Client: My target is an archaeal SET domain protein: MNIVIKNIGKKGKGVFAGKNFRKGKTILKIKHNNLLSEKEASSVSYHYQNHMSYVGSNKYSIMKSPERYINHSCDPNSYFKHANIYNEQLISIKPIKKGQEITCDYTIDSNPADIWMMKCRCGSKNCRKIIKPGFKKLKGKIQKGYIKYAPPWNKI

My starting minibinder is: MTIEKLEEFLEQFPEFKEIFKDVPLEKLAKLATPASSRSEPSGRRPEARKYLTEEQIESLRDMLEEILESGLGDDFN

Here is the predicted structure of the unmutated complex.
């Protein structure tokens, strides 16, 4: 259909395009039925914490398949558009061919108050090598290139 | 991160050992585990502020960055 989940080596999964997408197309519609406060989110096991997405207003949602398997790239082809705390879309930011991996930049819609860091091996020309929350902490050139994709809590 | 690897790290960086001396090693090992860049879903961990002081939170951020820069984080993938 729109996407296919595949194993991508020894430790993980990825989400791949099941058809071609032009720029600006909705790939997934995501509804958040059970929102968690920061306190509630911090109290669940790390398994669930590793699957959470910040949705604004100090609320978190446990991501479901397939969106939970969308990997990071420092040169992404998609972004998460946050219409409100209940409704999110995955939208292409450039053409995506069938069979290509669908990726986002996790920092763009991060909660800057969160504590996580990852080593990035996305292989892009401008790979940041270490990614962490805080869109406004990125270099100004990067912010300028992605500001139109940032959610309300990371626009200023 | 295993407790053994955390202990090895803390021996190299005694400033972190002192800051977190009142935090059980098992809890600290979970908090100090970097997220995977591939193979694991989402690295978005909400911060569990009820367990740590603000100084410890800032030190945890520094500690995570040091772990990733030193290459110890590669062992969690």
């Amino acid at each position: 259909m729109n996407i296919v989940i595949k194993n991508i080596g020894k430790k993980g999964k990825g989400v791949f395009a099941g058809k071609n997408f032009r720029k600006g197309k909705t790939i997934l519609k995501i509804k958040h039925n059970n929102l968690l406060s920061e306190k509630e989110a911090s109290s669940v096991s790390y398994h669930y914490q590793n699957h959470m997405s910040y949705v604004g207003s100090n609320k978190y949602s446990i991501m479901k398949s397939p969106e939970r398997y969308i990997n990071h790239s420092c040169d992404p082809n998609s972004y998460f558009k946050h219409a409100n705390i209940y409704n999110e879309q995955l939208i292409s930011i450039k053409p995506i061919k069938k069979g290509q991996e669908i990726t986002c930049d996790y920092t763009i819609d991060s909660n800057p108050a969160d504590i996580w860091m990852m080593k990035c091996r996305c292989g892009s020309k401008n790979c940041r090598k270490i990614i962490k929350p805080g869109f406004k902490k990125l270099k100004g050139k990067i912010q300028k290139g992605y500001i139109k994709y940032a959610p309300p809590w990371n626009k200023i | 991160m295993t407790i053994e690897k955390l202990e090895e790290f803390l021996e190299q960086f005694p400033e972190f050992k002192e800051i977190f001396k009142d935090v059980p090693l098992e809890k600290l090992a979970k908090l100090a585990t970097p997220a995977s860049s591939r193979s694991e879903p989402s690295g978005r961990r909400p911060e569990a502020r009820k367990y740590l002081t603000e100084e410890q939170i800032e030190s945890l951020r520094d500690m995570l960055e040091e772990i990733l820069e030193s290459g110890l984080g590669d062992d969690f993938n």

Where does it sit?

Consultant: One binder helix lies along a target loop containing Ile115, Met117 and Met118. A binder loop hydrogen-bonds to the backbone of target Met52 and Met117, and salt bridges reach target Glu38, Lys119, Arg121 and Lys132. All structures and outcomes here are computed predictions about the interface, not measurements.

Client: What about proline in place of binder Arg38, phenylalanine in place of Arg49 and glutamate in place of Leu68?

Consultant: Predicted affinity falls, so the parent sequence stays. The model cannot place this variant reliably. Binder Arg49 loses the charge that pairs with target Glu38, and position 68 puts an acid where leucine meets target Met117, Met118 and Ile130. Either could hurt, as could a rigid proline in the loop.

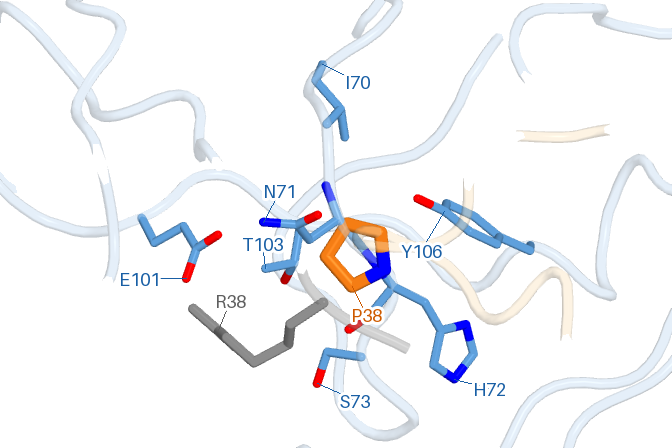
Proline in place of binder Arg38, overlaid on the parent's pose near target Asn71 and Tyr106, with the old side chain gray, the new orange and target residues blue. Only one of the repeated predictions is pictured each time, with dashes for its possible hydrogen bonds; the text goes by what most predictions agree on, which may be fewer bonds.

Client: And tyrosine in place of binder Ser39?

Consultant: Predicted affinity holds about level, and the edit is dropped. The serine has no lasting contact, and the tyrosine only grazes target Gly12 and Lys13. Contacts shift elsewhere, without net benefit.

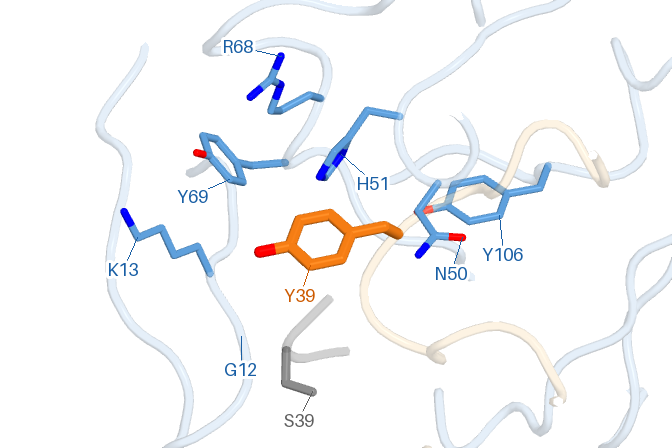
Tyrosine in place of binder Ser39, near target Gly12 and Lys13.

Client: Histidine in place of binder Arg44, with leucine in place of Arg45?

Consultant: This is expected to be a stronger binder, and becomes the parent sequence. Both arginines only skim the target. Binder His44 now rests against target Gln49 and Ile115 and hydrogen-bonds to Asn50, while binder Leu45 sits on target Ala113 and Asp114. Shorter side chains seem to fit more snugly, though the two edits share the credit.

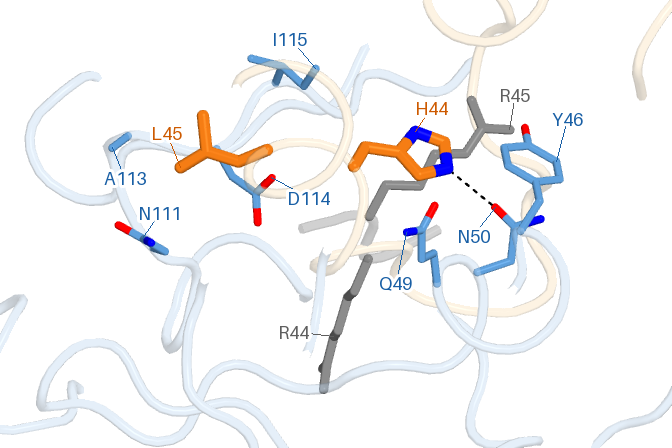
Histidine and leucine in place of binder Arg44 and Arg45, near target Asn50, Ala113 and Ile115.

Client: Glutamine in place of binder Glu65, tryptophan in place of Leu68 and aspartate in place of Asn77?

Consultant: By the model, it is far less likely to bind, so we discard it. No dependable pose emerges. Glutamine cannot keep binder Glu65's salt bridge to target Lys132, and tryptophan may fit the methionine patch poorly. Binder Asn77 has little contact to lose.

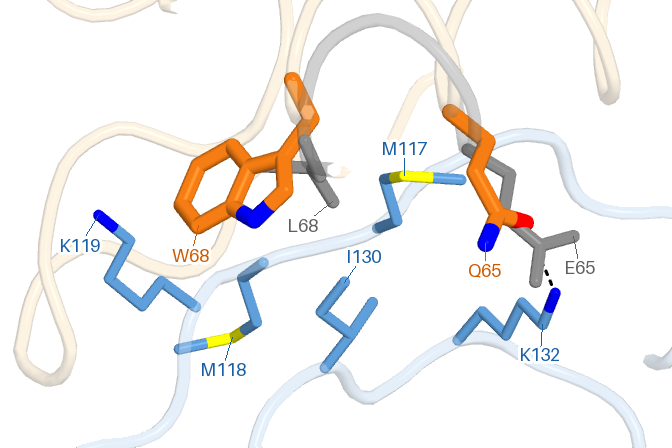
Tryptophan and glutamine in place of binder Leu68 and Glu65, near target Met117, Ile130 and Lys132.

Client: Alanine in place of binder Glu40, glycine in place of Ala48 and serine in place of Asp74?

Consultant: Predicted affinity falls sharply, and the parent sequence stands. The pose becomes uncertain. Removing binder Glu40 might ease repulsion from target Asp109, but sacrifices its packing on Tyr106. Serine cannot replace binder Asp74's salt bridges to target Lys119 and Arg121, and glycine may loosen the helix.

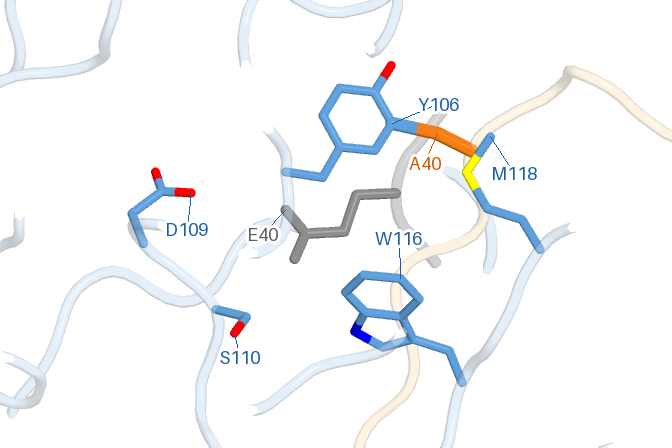
Alanine in place of binder Glu40, near target Tyr106 and Asp109.

Client: Glycine in place of binder Arg61, methionine in place of Leu68 and glutamate in place of Asp74?

Consultant: It is expected to be a much weaker binder, and is set aside. With no trustworthy pose, the cause is unclear. Two edits are chemically mild, but glycine removes the arginine that hydrogen-bonds to the backbone of target Ala113 and Asp114 and lies against Ile115.

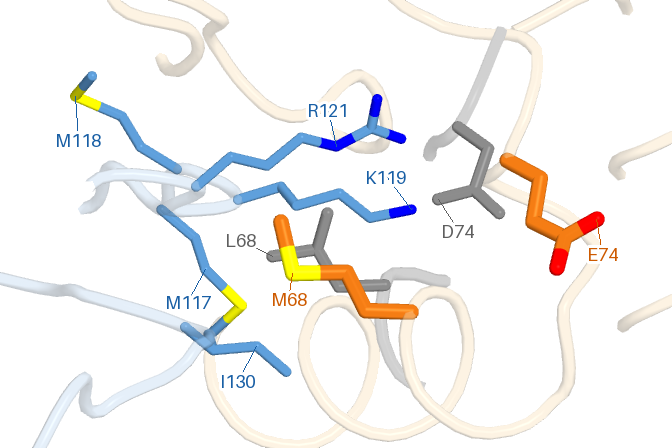
Methionine and glutamate in place of binder Leu68 and Asp74, near target Met118, Lys119 and Arg121.

Client: Histidine in place of binder Lys30, with glycine in place of Ser42?

Consultant: Predicted affinity rises, and both edits carry forward. Binder His30 keeps the lysine's packing on target Tyr46 and adds a hydrogen bond to Gln49. Binder Gly42 trades the serine's packing on target Met52 and Ser53 for a backbone-to-backbone bond with Met52, perhaps because glycine lets the loop bend closer. Either edit could be responsible.

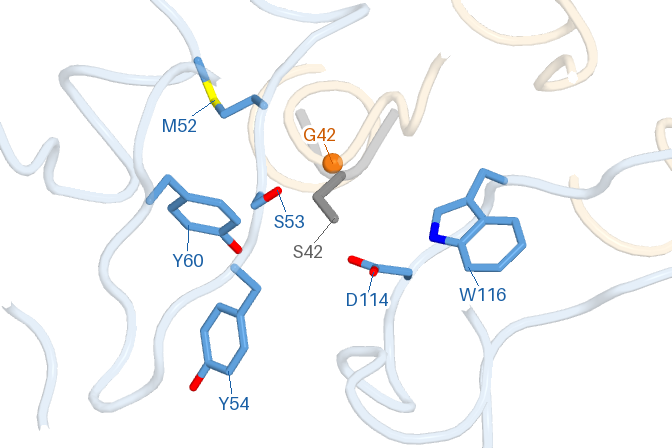
Glycine in place of binder Ser42, near target Met52 and Ser53.

Client: Tryptophan in place of binder Phe76?

Consultant: The model finds it about as likely to bind, so phenylalanine stays. Neither ring keeps in contact with the target, which probably explains the indifference.

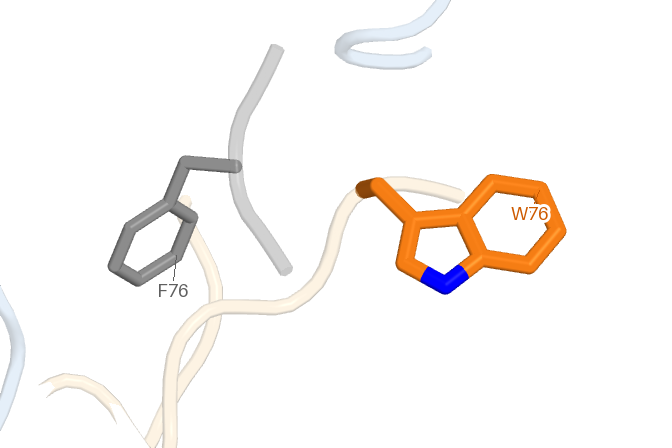
Tryptophan in place of binder Phe76, with no target residue near enough to draw.

Client: Lysine in place of binder Glu47, arginine in place of Glu65 and glycine in place of Leu68?

Consultant: Predicted affinity drops steeply, and we keep none of them. The model settles on no convincing pose. Two charges are reversed: binder Glu47 hydrogen-bonds to target Gln49 in the parent sequence, and binder Glu65 pairs with target Lys132, which arginine would repel. Glycine also strips the hydrophobic contact from position 68.

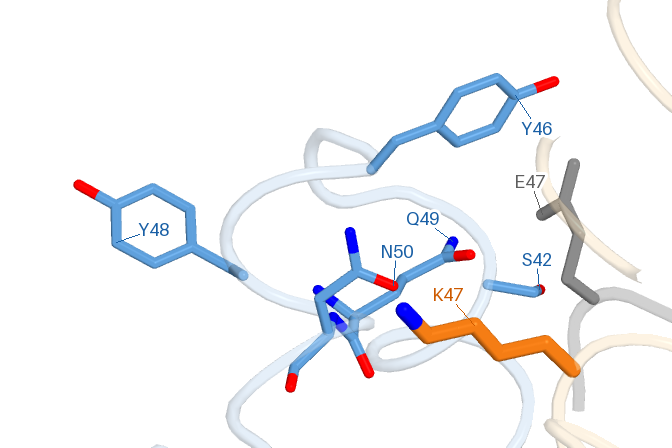
Lysine in place of binder Glu47, overlaid on the parent's pose near target Tyr46 and Gln49.

Client: Glycine in place of binder Arg38?

Consultant: That makes it more likely to bind, by the model, and gives a new parent sequence. The arginine lies against target Lys11 and Gly12, bonding to the backbone of Lys10 and Lys11. Glycine instead bonds through its own backbone to target Asn71 and Tyr106, while binder Ser39 gains a bond to target Asn50's backbone. This lone edit suggests flexibility helps here, something the earlier proline could not offer.

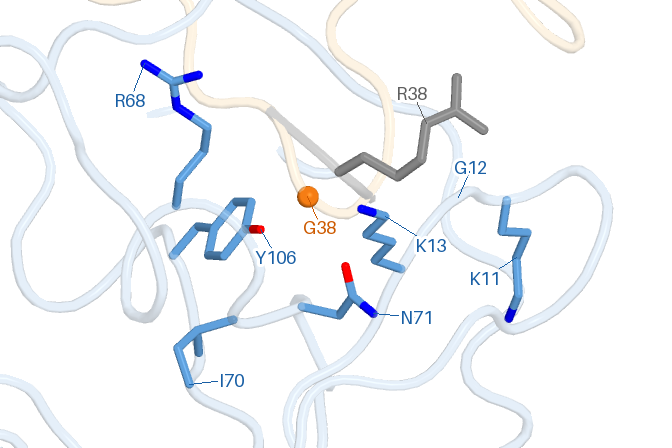
Glycine in place of binder Arg38, near target Lys11, Asn71 and Tyr106.

Client: Tyrosine in place of binder His30, glutamine in place of Ser39 and serine in place of Gly43?

Consultant: Predicted affinity rises, and all three enter the parent sequence. Binder Tyr30 keeps the histidine's contacts and extends to target Asn50. Binder Gln39 bonds through its backbone to target Asn71 and Tyr106, replacing the serine's bond to Asn50. Binder Ser43 moves the glycine's backbone pairing from target Gln49 to Met52, touches Tyr60 and hydrogen-bonds to Asp114. The loop also gains backbone bonds to target Lys11 and Arg68, so the benefit may be collective.

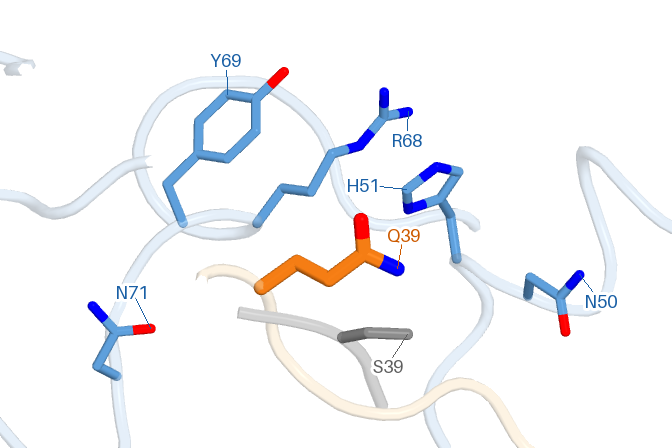
Glutamine in place of binder Ser39, near target Asn50, Arg68 and Asn71.

Client: Phenylalanine in place of binder His44, with leucine in place of Arg61?

Consultant: The model makes this far less likely to bind, so both are rejected. The new side chains do pack, phenylalanine on target Asn50, Ile115 and Trp116, and leucine on Ile115 and Met117. But the histidine's hydrogen bond to target Asn50 disappears, as do the arginine's to the Ala113 and Asp114 backbone. Extra hydrophobic contact apparently fails to compensate.

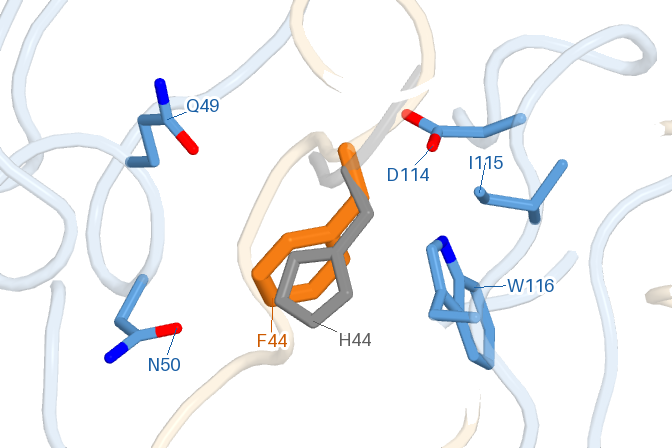
Phenylalanine in place of binder His44, near target Asn50, Ile115 and Trp116.

Client: Arginine in place of both binder Lys27 and Tyr30?

Consultant: Predicted affinity barely moves, leaving the parent sequence as it is. Position 27 loses its hydrogen bond to target Tyr46. Binder Arg30 gives up the tyrosine's bonds to target Gln49 and Asn50, but packs on Tyr46 and bonds to it through the backbone. Binder His44 gains a bond to target Gln49, which may offset the losses.

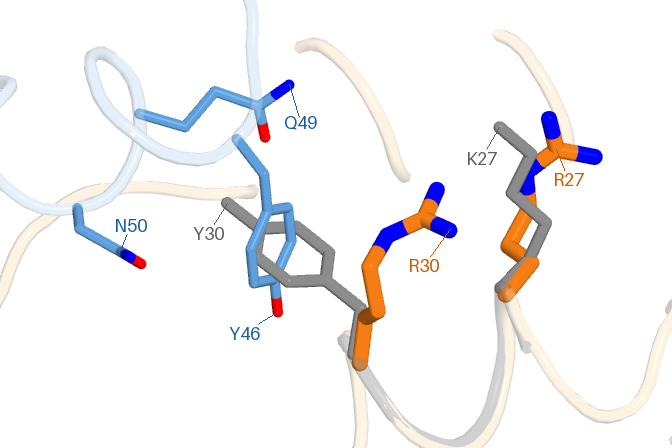
Arginine in place of binder Lys27 and Tyr30, near target Tyr46, Gln49 and Asn50.

Client: Threonine in place of binder Tyr30, with isoleucine in place of Arg61?

Consultant: A much weaker binder is expected, and neither edit is kept. Threonine still touches target Tyr46 but no longer reaches Gln49 or Asn50. Isoleucine retains packing on target Ile115 without the arginine's hydrogen bonds. Glycine, leucine and isoleucine at binder position 61 all accompany large predicted losses, which implicates those bonds, though none is tested alone.

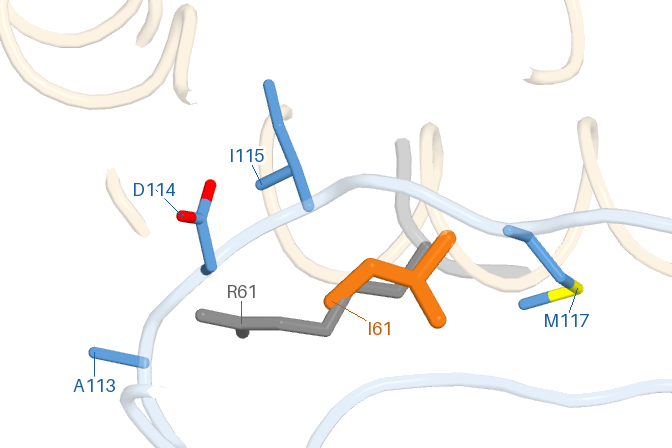
Isoleucine in place of binder Arg61, near target Ala113, Asp114 and Ile115.

Client: Leucine in place of binder Ser43, with glutamine in place of Glu47?

Consultant: Predicted affinity falls a long way, so the parent sequence remains. Leucine packs on target Gln49 and Met52 but loses the serine's bonds to Met52 and Asp114. Glutamine keeps the glutamate's hold on target Gln49 but releases Tyr46. The loop's bonds to target Lys11 vanish too, suggesting that leucine's bulk may displace it.

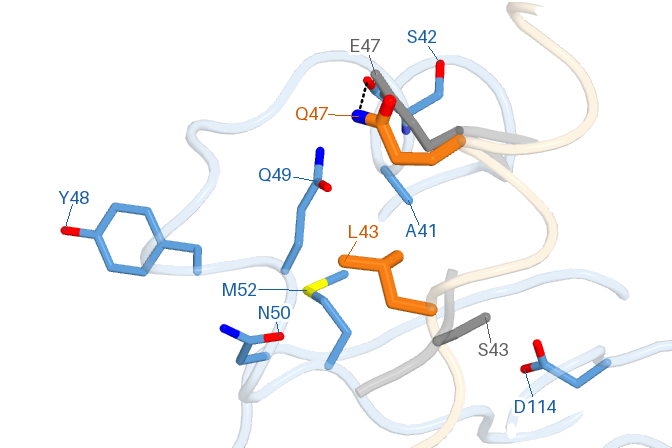
Leucine and glutamine in place of binder Ser43 and Glu47, near target Gln49, Met52 and Asp114.

Client: Histidine in place of binder Leu45, with leucine in place of Lys50?

Consultant: This variant is expected to bind far more weakly, and is dropped. Histidine only brushes target Ile115, whereas binder Leu45 sits against target Ala113 and Asp114. Leucine cannot make binder Lys50's hydrogen bond to the backbone of target Ser42. The loop again loses its bonds to target Lys11, so the disturbance seems to spread.

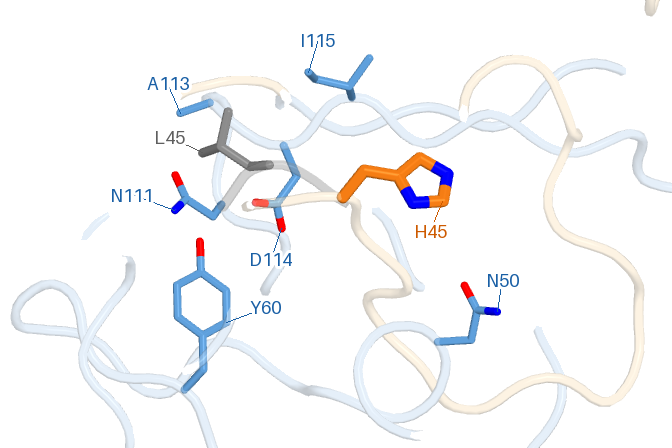
Histidine in place of binder Leu45, near target Ala113, Asp114 and Ile115.

Client: Which design comes out best?

Consultant: The current parent sequence, with a confidently modelled interface and far higher predicted affinity than the start: MTIEKLEEFLEQFPEFKEIFKDVPLEKLAYLATPASSGQEPGSHLPEARKYLTEEQIESLRDMLEEILESGLGDDFN

It carries Tyr30, Gly38, Gln39, Gly42, Ser43, His44 and Leu45 as its edits.

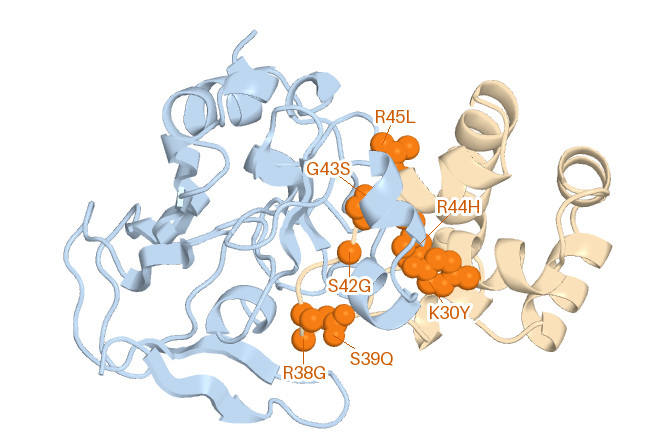
The final complex, target pale blue and binder pale orange, with side chains that differ from the start as orange spheres.

Client: So what does this target want?

Consultant: The predictions favor a flexible binder loop whose backbone bonds to target Lys11, Asn50, Met52, Arg68, Asn71 and Tyr106, with glycine at binder positions 38 and 42 and a small polar serine at 43. Beside it, they favor binder His44 bonding to target Asn50, Leu45 for packing, and Tyr30 and Glu47 against target Tyr46 and Gln49, though arginine at 30 appears tolerable.

They also favor keeping binder Arg61 for the target's Ala113 and Asp114 backbone, and Leu68 on the hydrophobic patch around target Met117. Charges should stay complementary: binder Arg49 with target Glu38, binder Glu65 with target Lys132, and binder Asp74 with target Lys119 and Arg121.

Avoid trading hydrogen bonds for hydrophobic bulk, reversing paired charges or replacing binder Leu68. Most edits come in groups, so these warnings are inferences about individual positions.